User: The target is a DUF4326 domain-containing protein from Micromonosporaceae, and the binder is an antibody Fv. How does the starting design sit on it?

Target: MGAQSRVRVQGDLYHPVVPSGAVYVGRQGFGLRRSPWANPFSLRSHDRAEALRLYRQWLVGQPALVERARQELAGKQLACWCHVEDACHADVLAEIIG

Starting design: VH: EVQLVQSGAEVKKPGASVKVSCKASGYTFTFSLMHWVRQAPGQGLEWIGGIDPSNGHAFYRRKFQGRVTMTADTSTSTVYMELSSLRSEDTAVYYCARLILEEFLLDYWGQGTLVTVSS VL: DVQVTQSPSSLSASVGDRVTITCRSSESLLADDGINYLSWYLHKPGKAPQLLIYEASSRVSGVPDRFSGSGSGTDFTLTISSLQPEDFATYYCQQYNVFTFTFGQGTKVEIK

The two are predicted to dock like this:
Amino acid sequence: MGAQSRVRVQGDLYHPVVPSGAVYVGRQGFGLRRSPWANPFSLRSHDRAEALRLYRQWLVGQPALVERARQELAGKQLACWCHVEDACHADVLAEIIG
Amino acid sequence: EVQLVQSGAEVKKPGASVKVSCKASGYTFTFSLMHWVRQAPGQGLEWIGGIDPSNGHAFYRRKFQGRVTMTADTSTSTVYMELSSLRSEDTAVYYCARLILEEFLLDYWGQGTLVTVSS
Amino acid sequence: DVQVTQSPSSLSASVGDRVTITCRSSESLLADDGINYLSWYLHKPGKAPQLLIYEASSRVSGVPDRFSGSGSGTDFTLTISSLQPEDFATYYCQQYNVFTFTFGQGTKVEIK
């Protein structure tokens, strides 16, 4: 049931706009608090595939955080800075809660 | 392999303007911000500001507001920084650096452009 | 603006020495997400600056484990456990707690 979709934050870094009805799931930024579901595995320390694999392991190891995501994120678009062509932690999150 | 290649050294007189270019390759140009940092002789690094190439919006440190303009040309994957009303204290090496959006870190830097302001 | 101040401004050291550089911020860099938004850079003349440490203590991939960062809030430290010939450079701390980027004035590590 992966009808959950990912959307990119609009505006710019200094004046971000989260689309109406979306929930931000990224790291701290200007006017954006870090999401509980932000990927803690930096691309400075991991390549993208490894970061996403570690993210999956990290997330599934926290059943309470997953259950909270099902409650708070169900039916909502997941907003982050990743472009739709890039694999993203939001895709992993959507898969796990779906 | 991300590369940021900057234009060559410039010598300018006080009161003139300089325009430094930074050509990006190895990544999708509009997916990251480009920031500018300078280093005056004997001094540390000083952040100037940045631009989002996807929409052309720029943010400048207050010290430079009114004297700096940043632009992006997506057709050539190039960012420009123009600094006007040059003073001797603007003599510095100017660096472009890529800001990764999800982490807000300056991960790849250009080789630097020496701008000398002398009378 | 958040100011960051490094100490010392310079030091002389030999290959194999343990080197410690401190960075003090005028405001806490510990955000409400529990992360300290402070980085460390290495810079050699004629070269591009190189990011070493982010989030106060995390090493960038490929950075040798002799480099370590520590600290929280307003006080941070970069330690080089055994100085190597390629480590003679100027080191900068930088805050990036999501407004602007402010660099310390630098610490020059010289051979002696």

Model: All structures and binding changes here are computed predictions, not laboratory measurements. Binder residues are labelled heavy or light and numbered sequentially along each chain.

The third heavy loop lies across target Leu13, Trp81, Arg27 and Ser42 to Arg44. The other heavy loops reach target Asp12, Tyr14 and His83. The light chain covers target Gln28 and Phe30 and forms salt bridges with target Arg27 and Arg33. This design begins as the current lead.

User: Heavy Phe31 rests on target His83, and light Phe99 on target Phe30. Will heavy Phe31→Asp with light Phe99→Pro let the binder engage more strongly?

Model: No, about as strongly in the prediction, so the lead stays. Both replacements keep those contacts, suggesting neither requires an aromatic ring. Heavy Asp31 sits near the like-charged target Asp86, and heavy His57 loses its hydrogen bond to target Asp12.

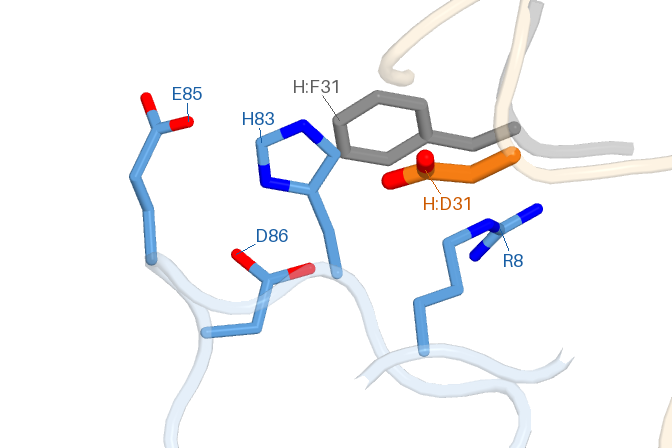
Heavy Phe31→Asp near target His83 and Asp86, with the old side chain gray, the new orange and target residues blue. Only one of the repeated predictions is pictured each time, with dashes for its possible hydrogen bonds; only those that persist from model to model count as bonds in the text.

User: Heavy Leu101 touches target Leu13 and Trp81, while light Glu55 pairs with target Arg27. After heavy Leu101→Val and light Glu55→Tyr, is binding more or less avid?

Model: Far less avid, the model suggests, and it cannot place the binder reliably. Shortening a hydrophobic contact and removing a salt bridge could both contribute.

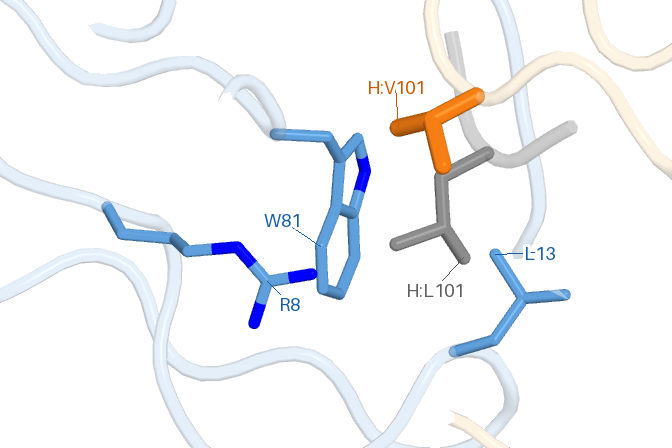
Heavy Leu101→Val beside target Leu13 and Trp81.

User: Heavy Glu102 contacts target Cys82, and light Val98 contacts target Gln28. Identify the impact of heavy Glu102→Phe with light Val98→Ile.

Model: Predicted binding strength is essentially unaffected, and neither is kept. In a shifted pose, heavy Phe102 meets target Leu13, Arg27 and Trp81, and light Ile98 adds target Gly31 and Arg33. Heavy Phe31, Leu33 and Leu101 lose contacts, perhaps cancelling those gains.

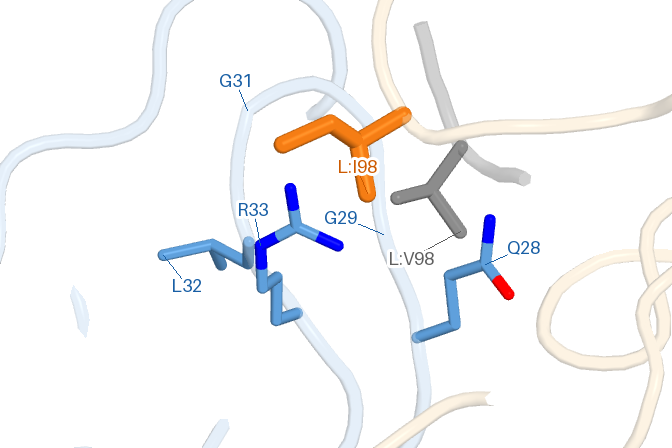
Light Val98→Ile near target Gln28, Gly31 and Arg33, with the old binder laid onto the new pose.

User: Heavy Glu103 lies against target Arg27 and hydrogen-bonds to target Ser42 and the Leu43 backbone. Light Val60 grazes target Arg44. Do heavy Glu103→Asp and light Val60→Ala leave the target bound more firmly?

Model: No, about as firmly by prediction, so the lead is unchanged. Neither new residue holds a steady contact. The pose shifts, with heavy Glu102 bonding to target Ser42 and heavy Leu99 and Leu101 reaching target Phe30, which may compensate.

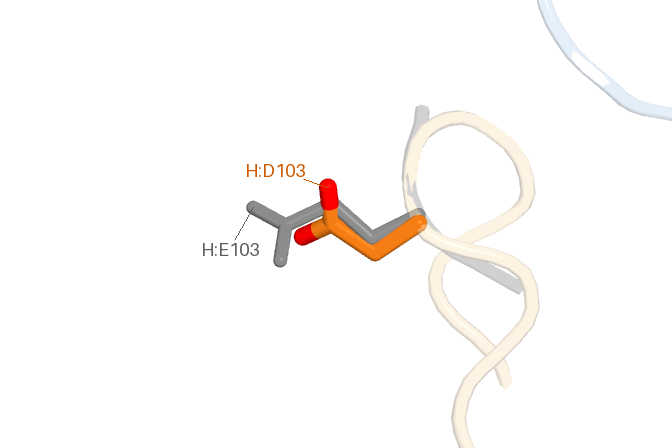
Heavy Glu103→Asp, with the old binder laid onto the new pose and no target residue close enough to draw.

User: Heavy Asn55 skims target Gly11 and Asp12, and light Phe99 meets target Phe30. Where does the mutant with heavy Asn55→Thr and light Phe99→Met land relative to the current lead?

Model: Above it in predicted binding, and it becomes the lead. Heavy Thr55 makes no lasting contact, while light Met99 touches both target Tyr14 and Phe30. A flexible hydrophobic chain may fit these rings better, though the two mutations are not separated.

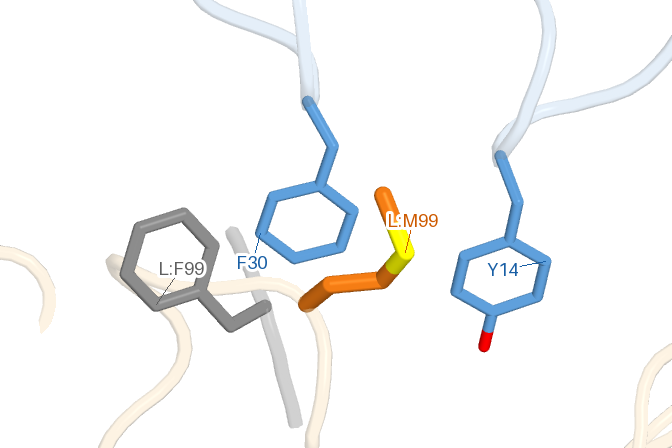
Light Phe99→Met with target Tyr14 and Phe30.

User: Heavy Glu103 bonds to target Ser42 and Leu43, whereas light Tyr96 has no stable target contact. Will heavy Glu103→Gly with light Tyr96→Lys strengthen engagement?

Model: No, modelled engagement is much weaker, with no dependable pose. Glycine removes the hydrogen-bonding side chain and may loosen the loop, while lysine adds positive charge against an arginine-rich site.

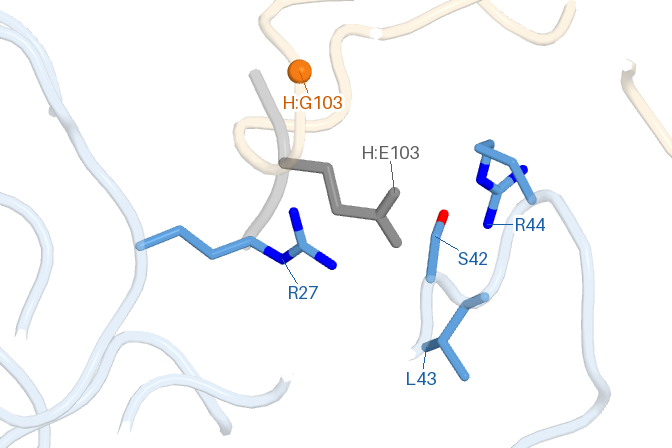
Heavy Glu103→Gly laid onto the earlier pose, near target Arg27, Ser42 and Leu43.

User: Heavy His57 now only brushes target Asp12. After heavy His57→Arg, plus heavy Glu103→Asp at the target Ser42 contact, does the binder bind more or less avidly?

Model: Much less avidly, it seems from the prediction, and its placement is uncertain. Heavy Asp103 is tolerated in the earlier mutant, so the arginine, the combination or the changed background may be responsible.

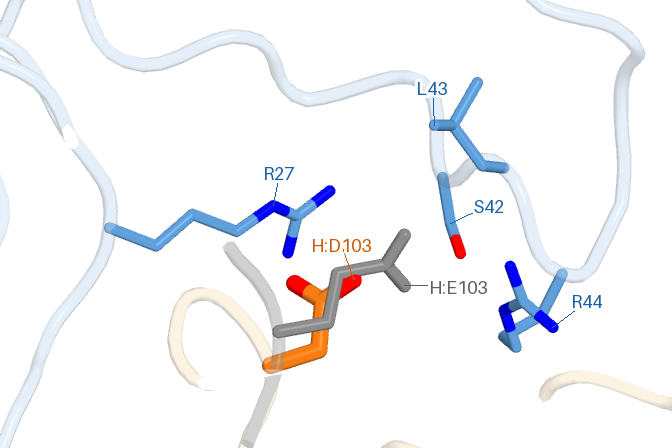
Heavy Glu103→Asp laid onto the earlier pose, near target Arg27, Ser42 and Arg44.

User: Heavy Phe59 leans on target Tyr14, light Val60 grazes target Arg44, and light Met99 spans target Tyr14 and Phe30. What is the impact of heavy Phe59→His, light Val60→Glu and light Met99→Trp?

Model: Computed binding strength decreases sharply. Heavy His59 keeps its contact and light Glu60 gains a salt bridge to target Arg44, but light Arg59 and Ser61 lose backbone hydrogen bonds to target Ser45 and Arg44. Light Trp99 trades target Tyr14 for Gly31, and heavy Phe104 leaves target Trp81. These losses apparently outweigh the new charge pair.

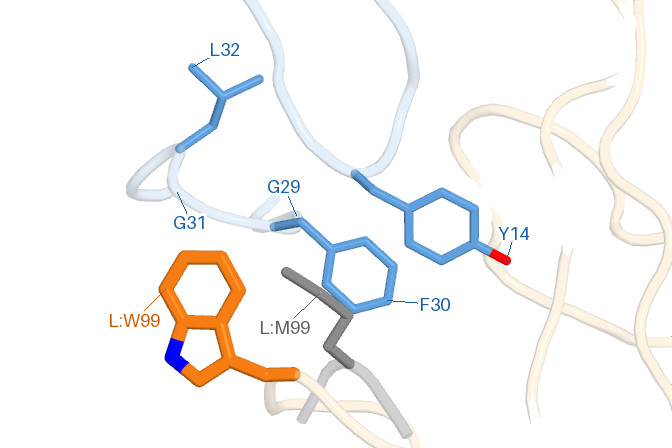
Light Met99→Trp near target Tyr14, Phe30 and Gly31.

User: Heavy Arg98 sits near the like-charged target Arg44. Heavy Glu102 touches target Cys82 and now pairs with target Arg48. Do heavy Arg98→Ser and Glu102→Arg hold the target more firmly?

Model: No, far less firmly in the model, which settles on no clear arrangement. Any relief from removing one positive charge may be overwhelmed by putting another where an acid faces target Arg48.

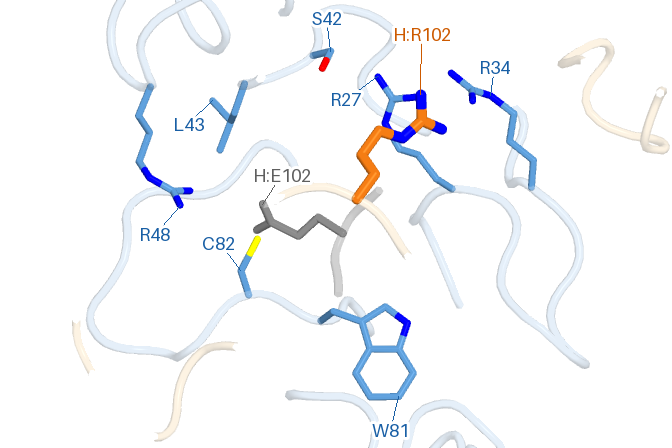
Heavy Glu102→Arg laid onto the earlier pose, near target Arg27, Arg48 and Cys82.

User: Heavy Leu99 has no steady partner, and heavy Leu105 lies against target Arg44. Where does the mutant with heavy Leu99→Phe and Leu105→Phe land?

Model: Below the current lead in predicted binding. Heavy Phe99 reaches target Leu13 and Phe30, and heavy Phe105 stays on target Arg44. However, heavy Asp107 loses its salt bridge to that arginine, which may cost more than the extra packing returns.

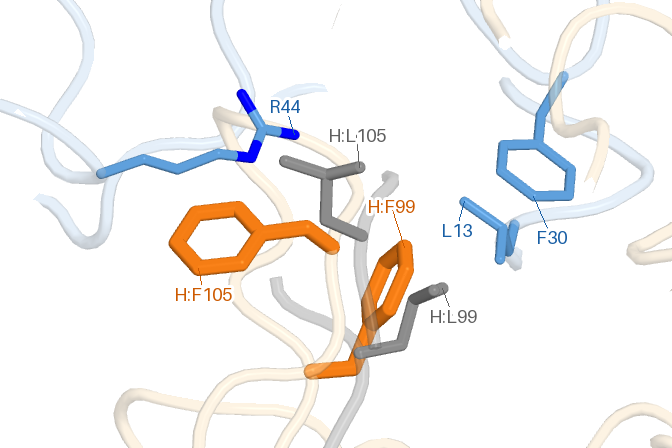
Heavy Leu99→Phe and Leu105→Phe with target Leu13, Phe30 and Arg44.

User: Heavy Thr30 just reaches target His83. Will heavy Thr30→His, with heavy Leu105→Glu at the target Arg44 contact, let the binder engage more strongly?

Model: No, far less strongly by prediction, and no trustworthy pose emerges. An acid beside arginine looks complementary, so the contacts do not readily explain this.

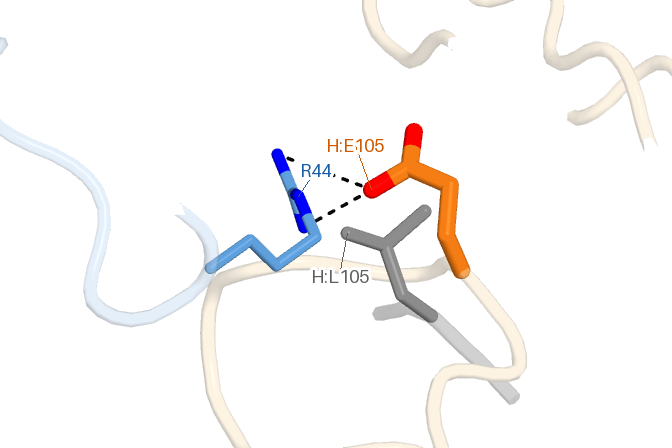
Heavy Leu105→Glu beside target Arg44.

User: Heavy Leu33 touches target Leu13, and light Met99 touches target Tyr14 and Phe30. After heavy Leu33→Glu and light Met99→Leu, is binding more or less avid?

Model: More avid, the model suggests, making this the current lead. Heavy Glu33 hydrogen-bonds to the target Leu13 backbone, despite nearby target Asp12. Light Leu99 contacts target Leu13, Tyr14, Gly29 and Phe30, with a backbone hydrogen bond to that tyrosine. Heavy Phe31, Phe59 and Leu101 also gain contacts. A closer fit around target Leu13 plausibly explains the pair's gain.

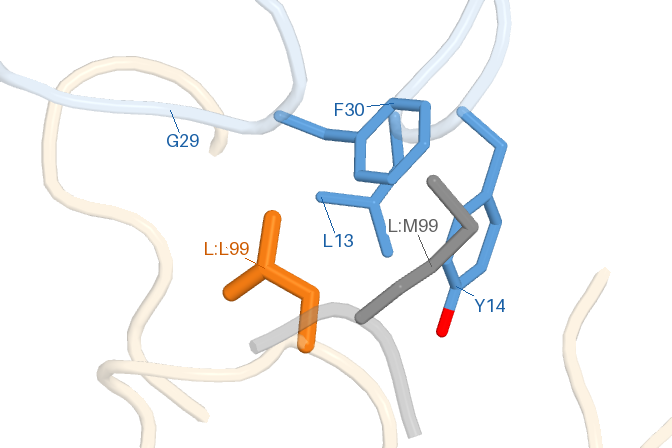
Light Met99→Leu among target Leu13, Tyr14, Gly29 and Phe30.

User: Heavy Phe31 holds target His83, heavy Glu33 bonds to target Leu13, and heavy Glu103 now adds a salt bridge with target Arg44. Identify the impact of heavy Phe31→Tyr, Glu33→Tyr and Glu103→Tyr.

Model: Predicted binding strength falls steeply, leaving the pose unresolved. Replacing both acids with bulky rings probably disrupts their polar contacts and may crowd the interface.

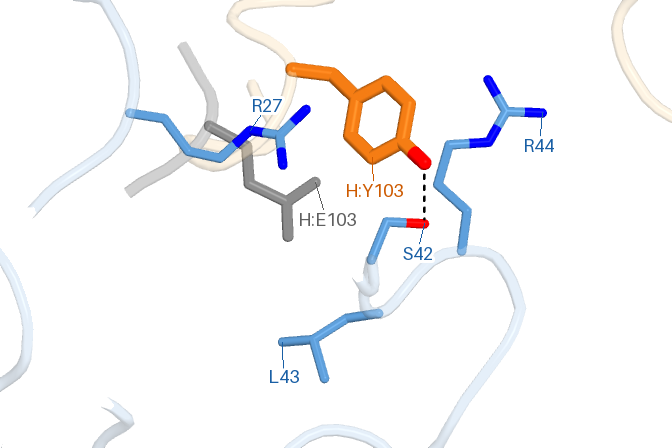
Heavy Glu103→Tyr near target Arg27, Ser42 and Arg44.

User: Heavy Leu99 brushes target Leu13, and heavy Asp107 pairs with target Arg44. Do heavy Leu99→His and Asp107→Ser leave the target bound more firmly?

Model: No, much less firmly as computed, with no reliable placement. Serine cannot keep the salt bridge, which is also missing in the weaker double-phenylalanine mutant, though the polar histidine could contribute.

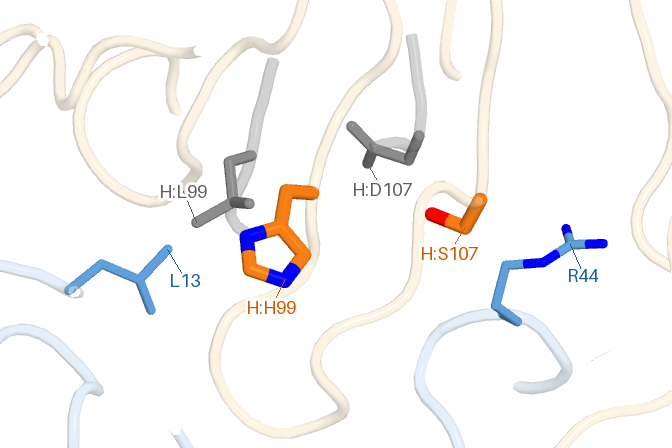
Heavy Asp107→Ser and Leu99→His with target Leu13 and Arg44.

User: Heavy Leu101 and Phe104 share target Leu13 and Trp81, and heavy Phe104 and light Tyr37 share target Gln28. Where do heavy Leu101→Gly, heavy Phe104→Leu and light Tyr37→Trp put the design?

Model: Far below the current lead in the prediction, without a convincing pose. The heavy mutations probably strip away central hydrophobic packing, while the tryptophan's part is unclear.

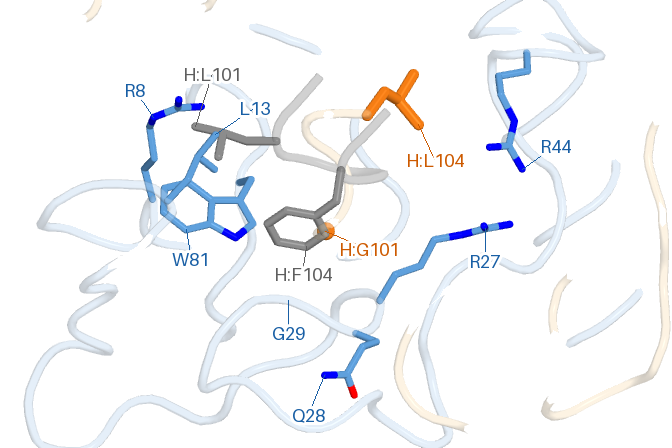
Heavy Phe104→Leu and Leu101→Gly near target Leu13, Gln28 and Trp81.

User: Heavy Phe59 covers target Asp12 to Tyr14. Light Tyr54 meets target Ser42, Arg44 and Ser45, and light Asn97 hydrogen-bonds to target Gln28. Will heavy Phe59→Lys, light Tyr54→Gln and light Asn97→Ser strengthen engagement?

Model: No, expected engagement is far weaker, and the binder has no settled position. Losing aromatic surfaces on both chains is a plausible cause.

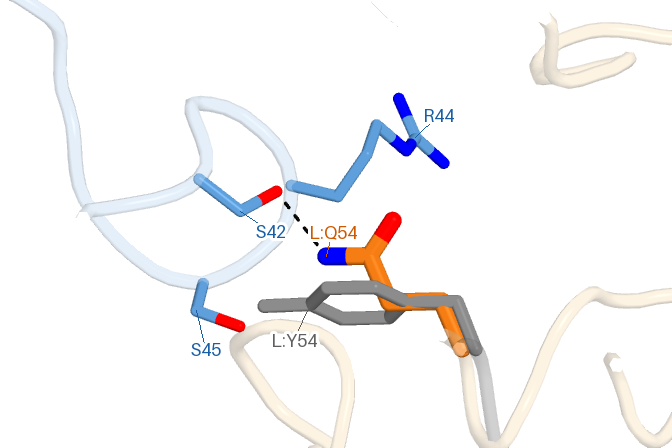
Light Tyr54→Gln beside target Ser42, Arg44 and Ser45.

User: Heavy Phe59→His changes that same cover over target Tyr14, and heavy Glu103→Ser changes the partner of target Ser42 to Arg44. Together, do they make binding more or less avid?

Model: Much less avid by prediction, again with an uncertain pose. Serine probably lacks the reach and charge to replace glutamate, and histidine offers a more polar ring.

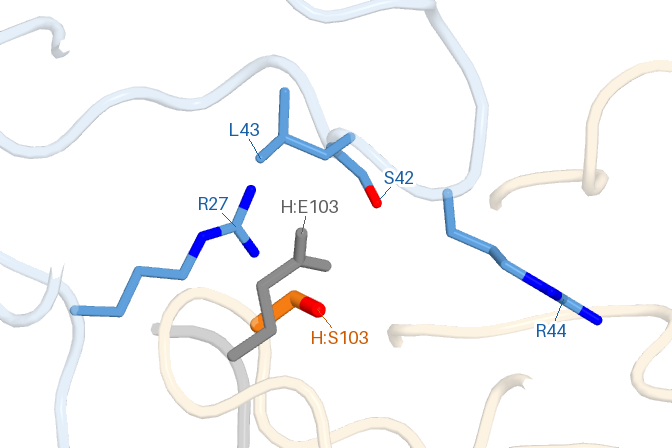
Heavy Glu103→Ser near target Arg27, Ser42 and Arg44.

User: Heavy Thr30 skims target His83, light Leu99 nestles among target Leu13, Tyr14, Gly29 and Phe30, and light Thr100 grazes target Tyr14. What is the impact of heavy Thr30→Ile, light Leu99→Met and light Thr100→Pro?

Model: Predicted binding strength increases, and this becomes the lead. Heavy Ile30 settles against target His83, light Met99 keeps target Leu13, Tyr14 and Phe30, and light Pro100 still makes only glancing contact. Heavy Asp52 and Ser54 gain a salt bridge and a hydrogen bond to target Arg8, and heavy Phe31 reaches target Asp86.

Heavy Phe31 and Glu33 lose their hydrogen bonds, but the latter also escapes the charge of target Asp12. Added contacts and a proline-stiffened loop may both help, though no mutation is isolated.

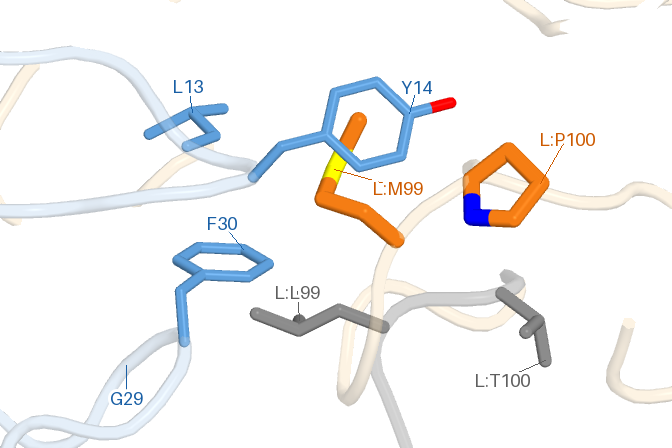
Light Leu99→Met and Thr100→Pro near target Leu13, Tyr14 and Phe30.

User: Which design is best overall?

Model: That last mutant, which is predicted to bind far better than the start and has a confidently modelled interface. It carries heavy Thr30→Ile, Leu33→Glu and Asn55→Thr, with light Phe99→Met and Thr100→Pro.

Final design: VH: EVQLVQSGAEVKKPGASVKVSCKASGYTFIFSEMHWVRQAPGQGLEWIGGIDPSTGHAFYRRKFQGRVTMTADTSTSTVYMELSSLRSEDTAVYYCARLILEEFLLDYWGQGTLVTVSS VL: DVQVTQSPSSLSASVGDRVTITCRSSESLLADDGINYLSWYLHKPGKAPQLLIYEASSRVSGVPDRFSGSGSGTDFTLTISSLQPEDFATYYCQQYNVMPFTFGQGTKVEIK

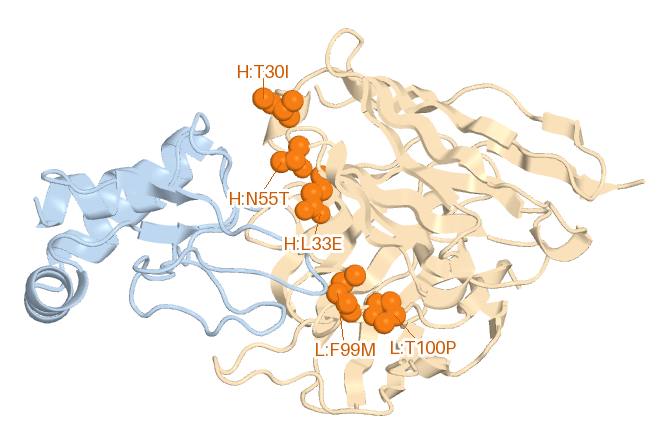
The final complex, with the target pale blue, the binder pale orange and side chains that differ from the start as orange spheres.

User: What does this target want from a binder?

Model: The mutations come in groups, so preferences at single positions are inferences. The predictions favor hydrophobic cover over target Leu13, Tyr14, Phe30 and Trp81, supplied by heavy Phe59, Leu101 and Phe104 and by methionine or leucine at light 99. Heavy Ile30 and Phe31 extend the packing to target His83.

Around that patch, they favor acids facing the target's arginines: heavy Asp107 for Arg44, heavy Asp52 for Arg8, and light Glu55, Asp32 and Asp33 for Arg27, Arg33 and Arg34. Heavy Glu103 and light Tyr54 supply hydrogen bonds along target Ser42 to Ser45.

They disfavor mutants that shrink the central hydrophobic residues, introduce arginine or lysine, or remove the acid at heavy 103, heavy 107 or light 55. Extra acids near target Arg44 and larger rings bring no assured benefit, so the predictions favor adding a contact only where the existing ones survive.